The target is a MoaD/ThiS family protein from Eubacteriales.

Target sequence: MITVKYIGLYSDLAGITEEKLEIPAEGTTARQLAIELCERFGPEFEHVVFESNRSGWSCAMFINGRAASMKSPIQDGNVITITYQLEGGD

Starting antibody Fv, with its heavy chain (HC) and light chain (LC) each numbered sequentially: VH: EVQLVQSGAEVKKPGASVKVSCEASGYFFTGLIINWVRQATGQGPEWMGWMDLESGDTGYAQKFQGRVTLTGDTSISTAYMELSSLRSEDTAVYYCAREWTNKARGTKYGFHLWGRGTLVTVSS VL: DIVMTQSPSILSASVGDRVTITCRASQTVGDNLAWYQQKPAEAPKLLIYKASYLKSGVPSRFSGSGSGTEFTLTISSLQPDDFGIYYCQQFFGDTNNFGQGTKVEIK

Predicted structure:
């Protein structure tokens, strides 16, 4: 089980600030998690998470306080934070 | 990504029943809401009902109430549609589709993920 | 059940034409309406959600408008890839009915 936290606009569009989710026992990736969250929250949320055609981030994702890439592994017990990018996609 | 994988084509006689499966293949979370839609050749889609795989809740179109039963098995991530008392006019392609819904905000967006369809032919 | 009625049933048009399709609900559905395109032997593809918002990846020549009981889908300049059948779908309450469809075919 992982904890996912939504900051600011991401919380507004999701309709919740935090949730706990079960993931596959072998884990998942940041990209796969983001895709499923977009499926759960809708296209407005997707618009602020991904660039066109899911080609890159429009948001920032942190795994246990560390910035994630799309390939970053996500494992049981991780704390995920979804927030906006600062200063042009640092 | 989640894919919806449907069972193969079926040929049935009038009066029989058919049960079509829809497996959420790949990675998914338990918040899946599956809708069933059928489409006869040259006709528009006909919405049949929905099932929330997590809660087990269902809703049915009035036309199909009493003839269609939607069920699920969360242990294998599979939804089922069973249609009873088949007639020739039930010949159609049967689709499952994931409902794109934000439950927390109560907003529905449509069906963006569809199975490939299951042809059910009802003939003597 | 809410009944969704589209017009016209068949629309003959040429490449480059402006095409307008209407969808009428038997009672108000607010903005709880989606538009789909269907090609032969394929499932419907979602184009527009909440009456007027383009799904990501849908060309900007598509637009939707309306609320309540009357809705329109417009294609500003018809392209060869746009021939097919278009459906509206409502999501008001506990039902998700489709319109009967509008076929857009080559004139």
């Amino acid at each position: 089980m992982i904890t996912v936290k939504y900051i600011g606009l991401y919380s507004d569009l999701a309709g919740i600030t935090e949730e706990k989710l079960e993931i596959p026992a072998e884990g998942t990736t940041a990209r796969q998690l983001a895709i499923e969250l977009c499926e759960r929250f809708g296209p407005e949320f997707e618009h602020v998470v991904f660039e066109s055609n899911r080609s890159g981030w429009s948001c920032a994702m942190f795994i246990n306080g560390r910035a994630a890439s799309m390939k970053s592994p996500i494992q049981d017990g991780n704390v995920i934070t979804i927030t906006y990018q600062l200063e042009g996609g640092d | 990504e989640v894919q919806l994988v449907q069972s193969g084509a079926e040929v049935k006689k009038p009066g029989a029943s058919v049960k079509v499966s829809c497996e959420a293949s790949g990675y998914f979370f338990t918040g899946l809401i599956i809708n069933w839609v059928r489409q006869a050749t040259g006709q528009g889609p006909e919405w049949m009902g929905w099932m929330d795989l997590e809660s087990g809740d269902t809703g049915y179109a009035q036309k199909f109430q009493g003839r269609v039963t939607l069920t699920g098995d969360t242990s294998i991530s599979t939804a089922y549609m069973e249609l009873s008392s088949l007639r020739s006019e039930d010949t159609a392609v049967y689709y499952c589709a994931r409902e794109w819904t934000n439950k927390a905000r109560g907003t529905k967006y449509g069906f963006h993920l569809w199975g490939r369809g299951t042809l059910v032919t009802v003939s003597s | 059940d809410i009944v969704m009625t589209q017009s016209p049933s068949i629309l003959s048009a040429s490449v480059g034409d402006r095409v307008t399709i209407t969808c009428r609900a038997s009672q108000t559905v607010g903005d709880n309406l989606a538009w789909y395109q269907q090609k032969p032997a394929e499932a419907p593809k979602l184009l527009i959600y909440k009456a007027s918002y383009l799904k990501s990846g849908v060309p900007s020549r598509f637009s939707g408008s309306g609320s309540g009981t009357e809705f329109t889908l417009t294609i500003s300049s018809l392209q060869p890839d746009d021939f097919g059948i278009y459906y509206c779908q409502q999501f008001f309450g506990d039902t998700n009915n489709f319109g009967q469809g509008t076929k857009v075919e080559i004139k």

Every structure here is a computed model, and every binding outcome is a prediction rather than a measurement.

What does HC Gly31Glu do to the starting design? This CDR-H1 glycine has no lasting contact with the target. The mutant is predicted to bind far worse, so the start remains the running best. No reliable pose emerges to explain why, though the loop may have trouble accommodating a larger, negatively charged residue.

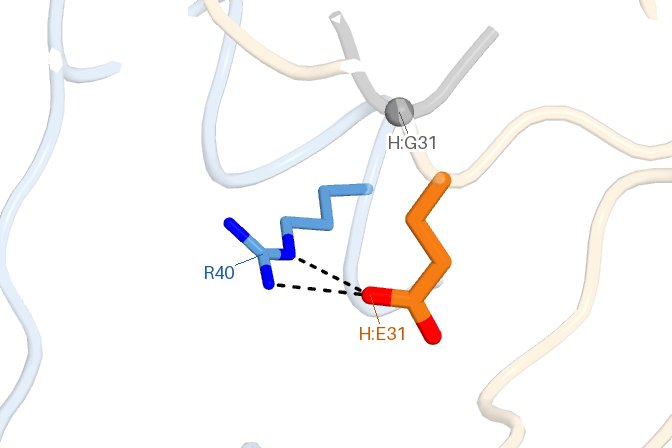
HC Gly31Glu near target Arg40, with the old residue in gray, the new one in orange and the target's residues in blue. Here and below, any dashes link polar atoms that lie close in one sampled model; only those that persist from model to model count as bonds in the text.

How about HC Phe28Leu, Phe29Val and Tyr109Arg together? In CDR-H1, Phe28 grazes target Glu36, while Phe29 rests against target Leu21 and Glu36. In CDR-H3, Tyr109 lies along target Gly42, Pro43 and Glu44, hydrogen bonding to the last. This design is predicted to bind far worse and is dropped. It has no dependable pose, and any of the lost aromatic rings could be responsible.

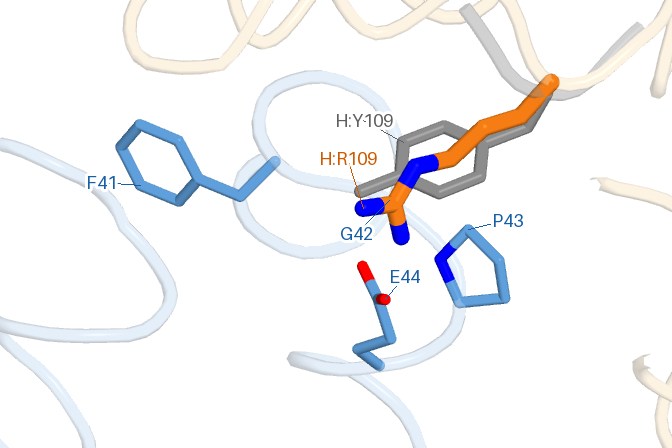
HC Tyr109Arg, overlaid on the earlier pose, with target Phe41, Gly42, Pro43 and Glu44.

What if the only mutation is HC Tyr109Val? It replaces that same tyrosine along target Gly42 to Glu44. Predicted binding is again far worse, and the antibody cannot be placed with confidence. Valine probably lacks the reach to cover this stretch, and it has no hydroxyl to offer the glutamate.

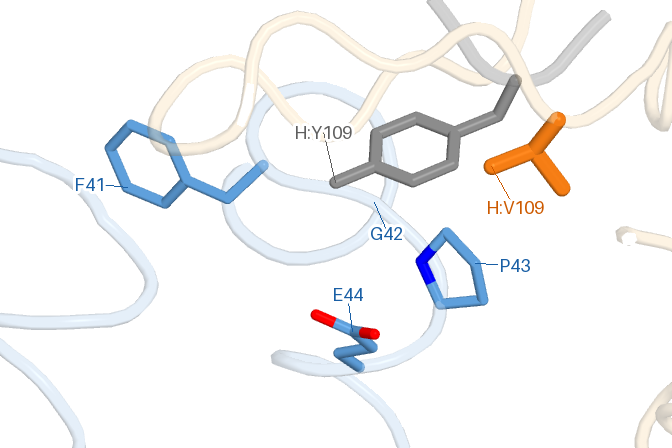
HC Tyr109Val beside target Phe41, Gly42, Pro43 and Glu44.

How does HC Ala104Pro fare? The CDR-H3 alanine sits against target Gly15. This design is also predicted to bind far worse than the start. With no trustworthy pose, contacts cannot explain the result, but proline restricts the backbone in a way that may not suit the loop in this sequence.

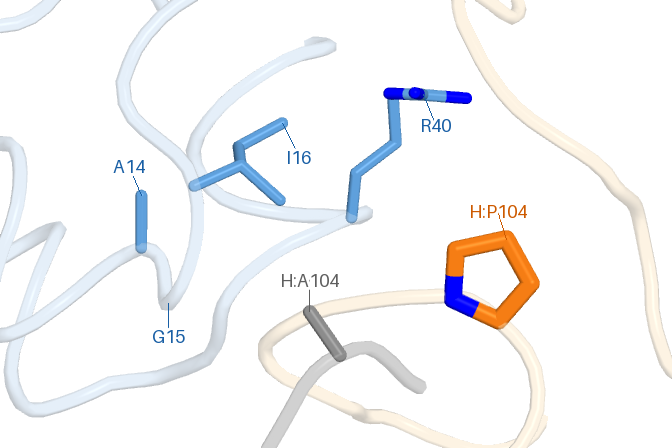
HC Ala104Pro, overlaid on the earlier pose, with target Ala14, Gly15, Ile16 and Arg40.

What happens with HC Arg98Ala? At the base of CDR-H3, the arginine leans on target Glu39 and forms a salt bridge with it. The prediction is far worse binding, with no settled pose. A positive charge facing this acidic part of the target probably matters, and alanine supplies neither charge nor reach.

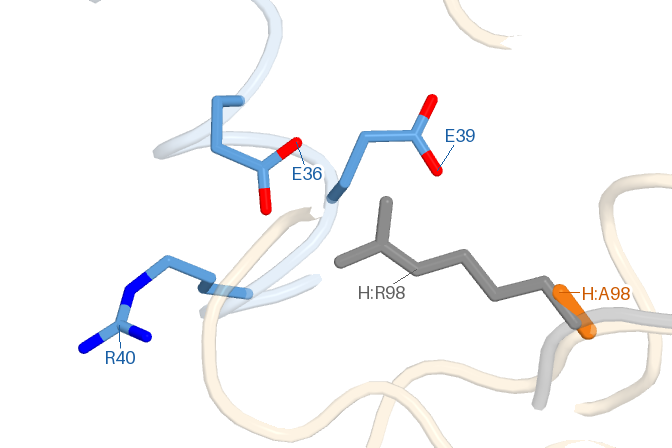
HC Arg98Ala, overlaid on the earlier pose, with target Glu36, Glu39 and Arg40.

What about exchanging aromatics with HC Trp100Tyr? This CDR-H3 tryptophan hydrogen bonds to the backbone of target Cys38 and presses against Glu39, Gly42 and Pro43. The tyrosine version is predicted to bind far worse, leaving the start in place. Its pose is uncertain, but a smaller ring with a differently placed donor probably cannot reproduce both the bond and the packing.

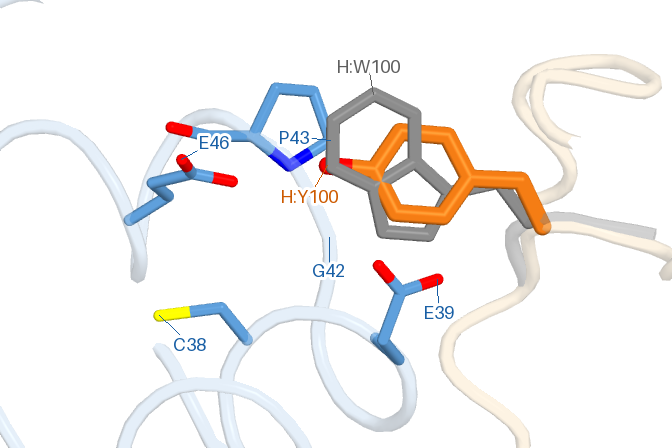
HC Trp100Tyr with target Cys38, Glu39, Gly42, Pro43 and Glu46.

Where does HC Thr101Val lead? The threonine, also in CDR-H3, only brushes target Glu39 and Arg40. This design is predicted to bind better and becomes the running best. Valine remains in light contact with those residues and now with target Phe41, while HC Phe28 gains a contact with target Thr28. Replacing a hydroxyl with a methyl preserves the branched shape, so the benefit may come indirectly, from how the loops settle.

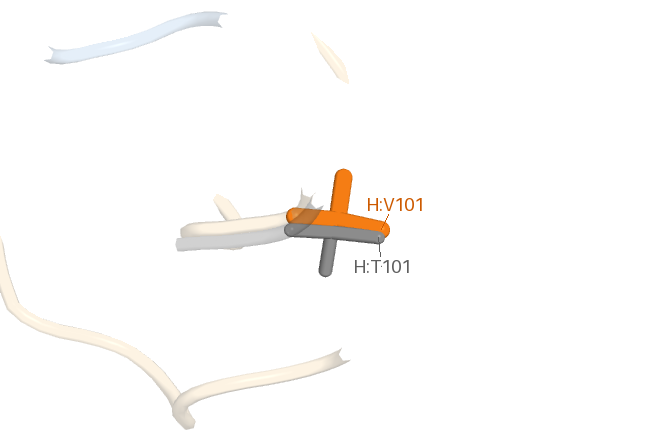
HC Thr101Val, with no target residue close enough to draw.

With Val101 carried forward, what does HC Arg98Gly do? In the running best, the arginine pairs with target Glu36, touches Glu39 and sits near the like charge of Arg40. The design is predicted to bind far worse and yields no reliable pose. As with alanine, losing the salt bridge is a likely cause, apparently outweighing any relief from repulsion.

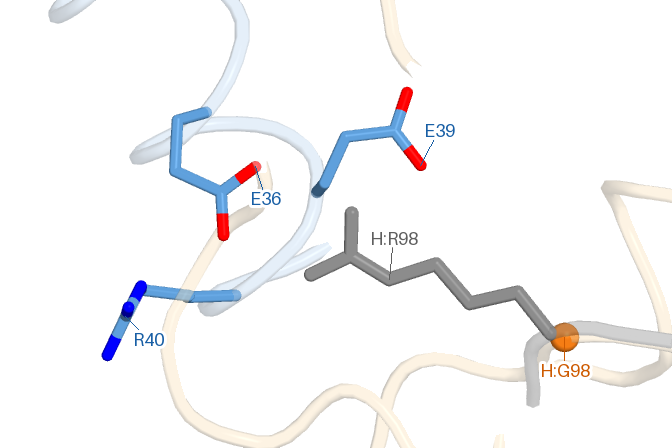
HC Arg98Gly, overlaid on the earlier pose, with target Glu36, Glu39 and Arg40.

How does HC Phe28Thr compare? The phenylalanine now nestles against target Ile23, Pro24, Thr28, Leu33 and Glu36. Binding is predicted to be far worse, so the ring stays. In the mutant the antibody shifts, and the threonine meets target Ile7 instead. A small polar side chain seems unable to hold the largely hydrophobic patch that the ring covers.

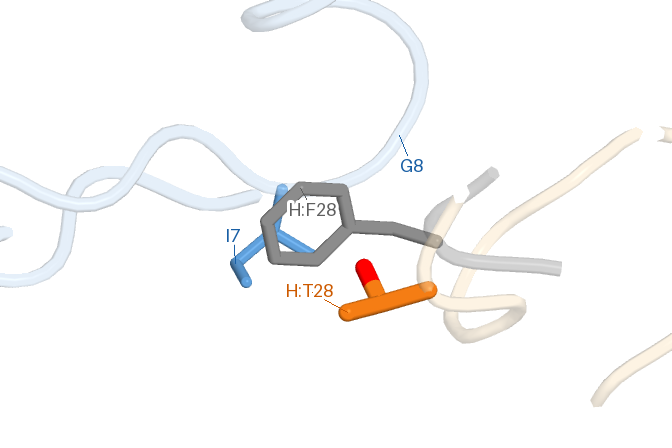
HC Phe28Thr with target Ile7 and Gly8, the old binder overlaid on the new pose.

What comes of reversing a charge with HC Lys103Glu? This CDR-H3 lysine makes only glancing contact with target Arg40. The mutant is predicted to bind far worse and is set aside. Glutamate is just as loosely engaged, and CDR-H1 gains contacts with target Glu36 and Glu39, but HC Arg98 loses its salt bridge to Glu36. That loss may contribute, as may adding negative charge near an acidic surface.

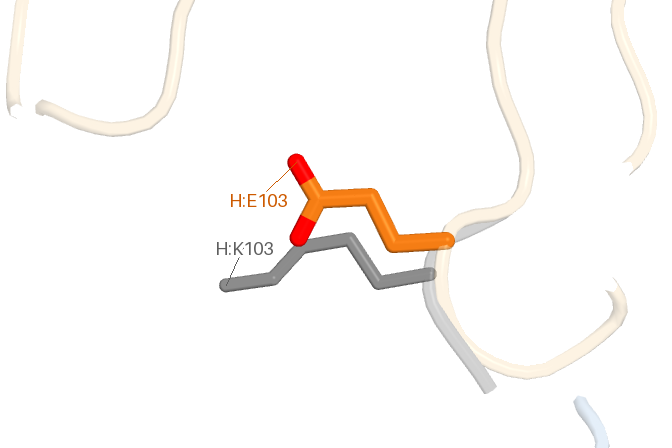
HC Lys103Glu, with no target residue near enough to show.

And HC Gly31Asp? In the running best, the glycine skims target Glu36 and Arg40. Aspartate is predicted to bind far worse, and the model finds no convincing placement for the antibody. Both acidic replacements have now fared alike, which could reflect repulsion from target Glu36 or a need for glycine's small size and flexibility.

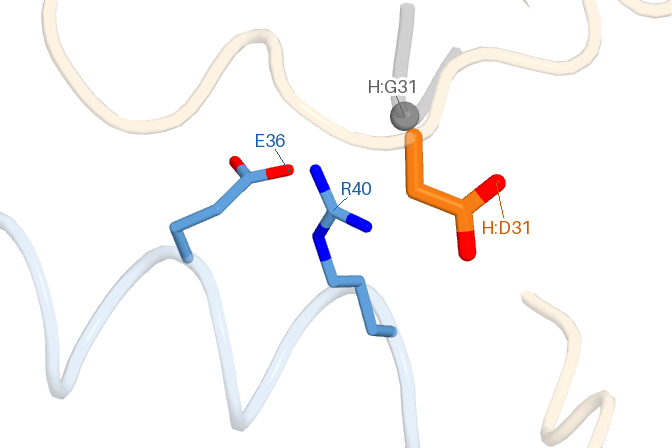
HC Gly31Asp, overlaid on the earlier pose, with target Glu36 and Arg40.

What do HC Gly26Asn, Arg98Lys and Ala104Pro do in combination? Gly26 in CDR-H1 has no persistent target contact, Arg98 pairs with target Glu36 and touches Glu39, and Ala104 rests on target Gly15. The design is predicted to bind better, and all three mutations join the running best.

HC Asn26 makes a backbone hydrogen bond with target Gln32. HC Lys98 forms a salt bridge with target Glu39 and bonds to its backbone, while HC Pro104 spreads across target Gly15, Ile16 and Phe41. Elsewhere, HC Val2 and Tyr27 meet target Glu39, and HC Phe28 adds a backbone hydrogen bond with target Glu36. No single mutation can take the credit. Proline fared badly alone in the starting design, so its effect appears to depend on the surrounding sequence.

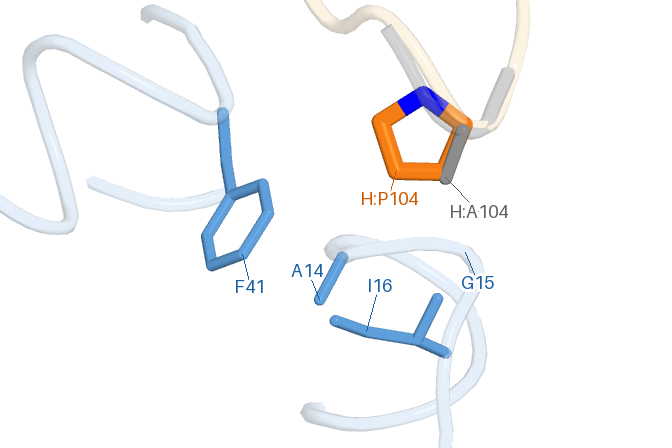
HC Ala104Pro with target Ala14, Gly15, Ile16 and Phe41.

What follows from HC Tyr27Trp, Pro104Asn and Tyr109Leu? Tyr27 in CDR-H1 lies against target Glu36 and Glu39, Pro104 covers the patch around target Gly15, and Tyr109 runs along target Gly42 to Glu44. Together they are predicted to make binding far worse, and none is kept. The tryptophan reaches toward target Ile23 and Pro24, and the asparagine bonds to the backbone of target Ala14, but the leucine retains only target Pro43. HC Phe28 and Phe29 also lose contacts. Removing Tyr109 is a plausible cause given the valine result, though it is not isolated here.

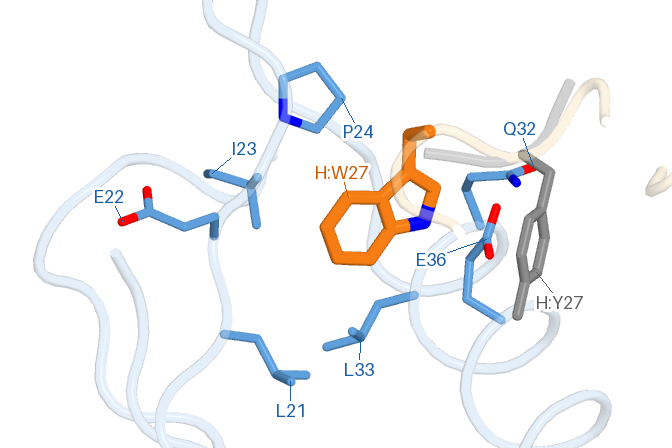
HC Tyr27Trp with target Leu21, Glu22, Ile23, Pro24, Gln32, Leu33 and Glu36.

How do HC Phe29Lys, Val101Trp and Arg105Leu play out? Phe29 contacts target Leu21, Glu36, Leu37 and Arg40, and Val101 grazes target Glu39 to Phe41. Arg105 in CDR-H3 lies along target Leu13 to Gly15, bonding to the Leu13 backbone and pairing with Glu44. This design is predicted to bind far worse and is discarded. The pose moves: the lysine pairs with target Glu22, the tryptophan makes little contact, and the leucine touches only target Glu44. Losing the ring's packing or the arginine's polar bonds could each be to blame.

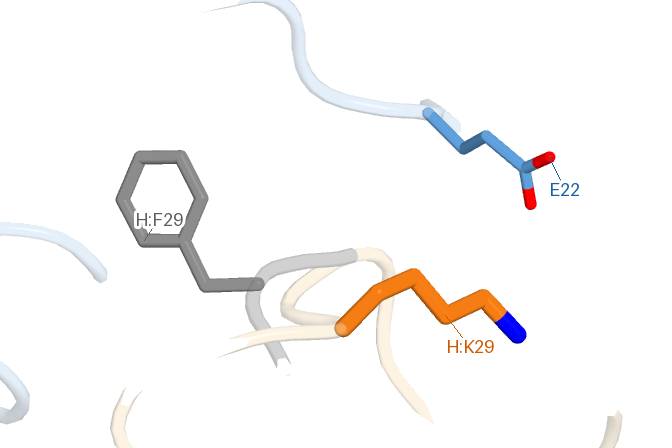
HC Phe29Lys with target Glu22, the old binder overlaid on the new pose.

What does HC Phe29Leu do alone? Besides touching target Leu21, Glu36, Leu37 and Arg40, the phenylalanine has a backbone hydrogen bond with Glu36. The mutant is predicted to bind far worse, so the running best stands. Leucine holds no stable contact, and its neighbors rearrange, with HC Phe28 leaving target Thr28 and Gln32 and picking up Leu21. In this sequence, the ring seems to help keep CDR-H1 seated.

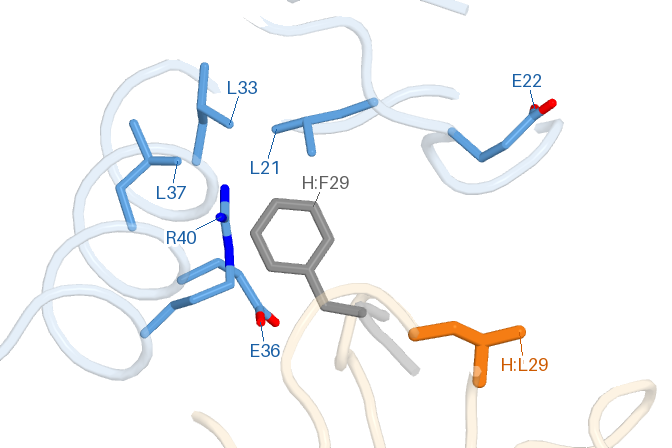
HC Phe29Leu with target Leu21, Glu22, Leu33, Glu36, Leu37 and Arg40.

What about the next position along, with HC Thr30Arg? The threonine has no consistent contact with the target. Arginine is predicted to bind better and is carried into the running best. It forms a salt bridge with target Glu22, and HC Phe29 gains a contact with target Leu33. The long, positive side chain probably gives CDR-H1 an extra anchor that threonine cannot provide.

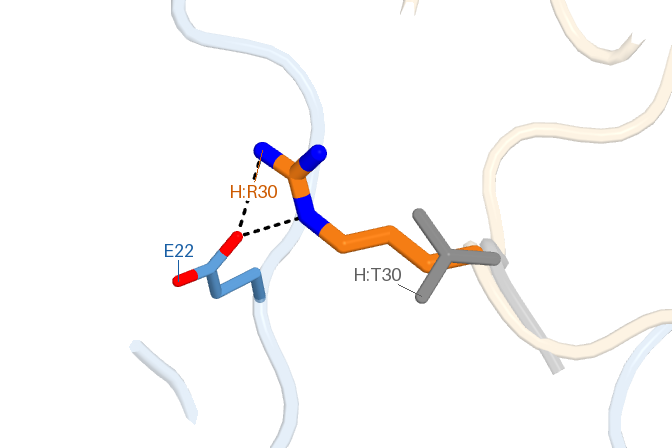
HC Thr30Arg with target Glu22.

How does HC Phe29Leu fare with Arg30 beside it? The phenylalanine now touches target Leu21, Leu33, Glu36, Leu37 and Arg40. This time the design is predicted to bind about the same, and the running best keeps Phe29. Leucine gives up target Leu33 and Leu37 but retains the other contacts and the backbone bond with Glu36. Only Arg30 separates this from the earlier leucine design, so its salt bridge may steady the loop enough to tolerate a smaller side chain.

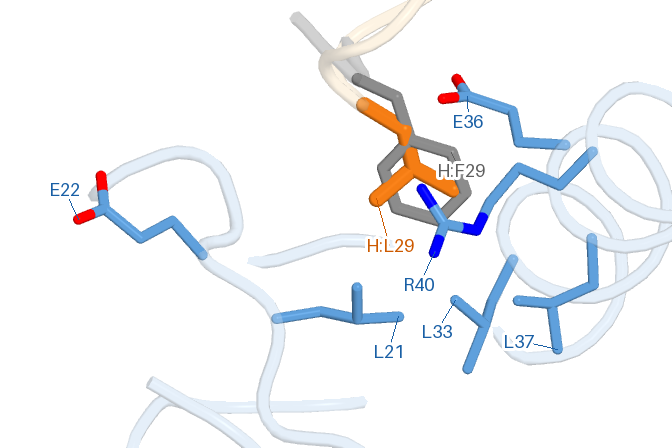
HC Phe29Leu among target Leu21, Glu22, Leu33, Glu36, Leu37 and Arg40.

The best design overall carries HC Gly26Asn, Thr30Arg, Arg98Lys, Thr101Val and Ala104Pro. It is predicted to bind far better than the start, with a confidently modeled interface.

Final sequence: VH: EVQLVQSGAEVKKPGASVKVSCEASNYFFRGLIINWVRQATGQGPEWMGWMDLESGDTGYAQKFQGRVTLTGDTSISTAYMELSSLRSEDTAVYYCAKEWVNKPRGTKYGFHLWGRGTLVTVSS VL: DIVMTQSPSILSASVGDRVTITCRASQTVGDNLAWYQQKPAEAPKLLIYKASYLKSGVPSRFSGSGSGTEFTLTISSLQPDDFGIYYCQQFFGDTNNFGQGTKVEIK

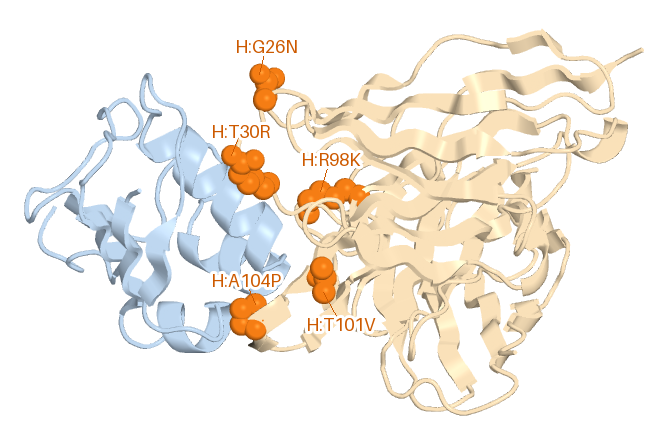
The whole final complex, with the target in pale blue, the binder in pale orange and the side chains that differ from the start as orange spheres.

The predictions favor a binder that meets this target's glutamates with positive charges. HC Arg30 pairs with target Glu22, HC Lys98 with target Glu39, and both HC Arg105 and LC Lys50 with target Glu44. At HC position 98, lysine and arginine both appear workable.

They also favor aromatic rings around the target's helix from Gln32 to Phe41 and the turn beyond it. HC Phe28 and Phe29 cover the hydrophobic surface around target Leu21, Ile23 and Leu33, while HC Trp100 and Tyr109 combine packing near target Pro43 with hydrogen bonds. Compact, nonpolar valine suits HC position 101. HC Asn102 bonds to the target's backbone, HC Glu1 pairs with target Arg31 and Arg54, and LC Tyr49 rests on target Pro43, although no mutation tests these.

The predictions argue against acidic residues at HC positions 31 and 103, removing the charge at 98, and shrinking the rings at 28, 100 or 109. Leucine at HC 29 and proline at HC 104 depend on context: the first is tolerated only beside Arg30, and the second only in designs that also carry Asn26, Lys98 and Val101.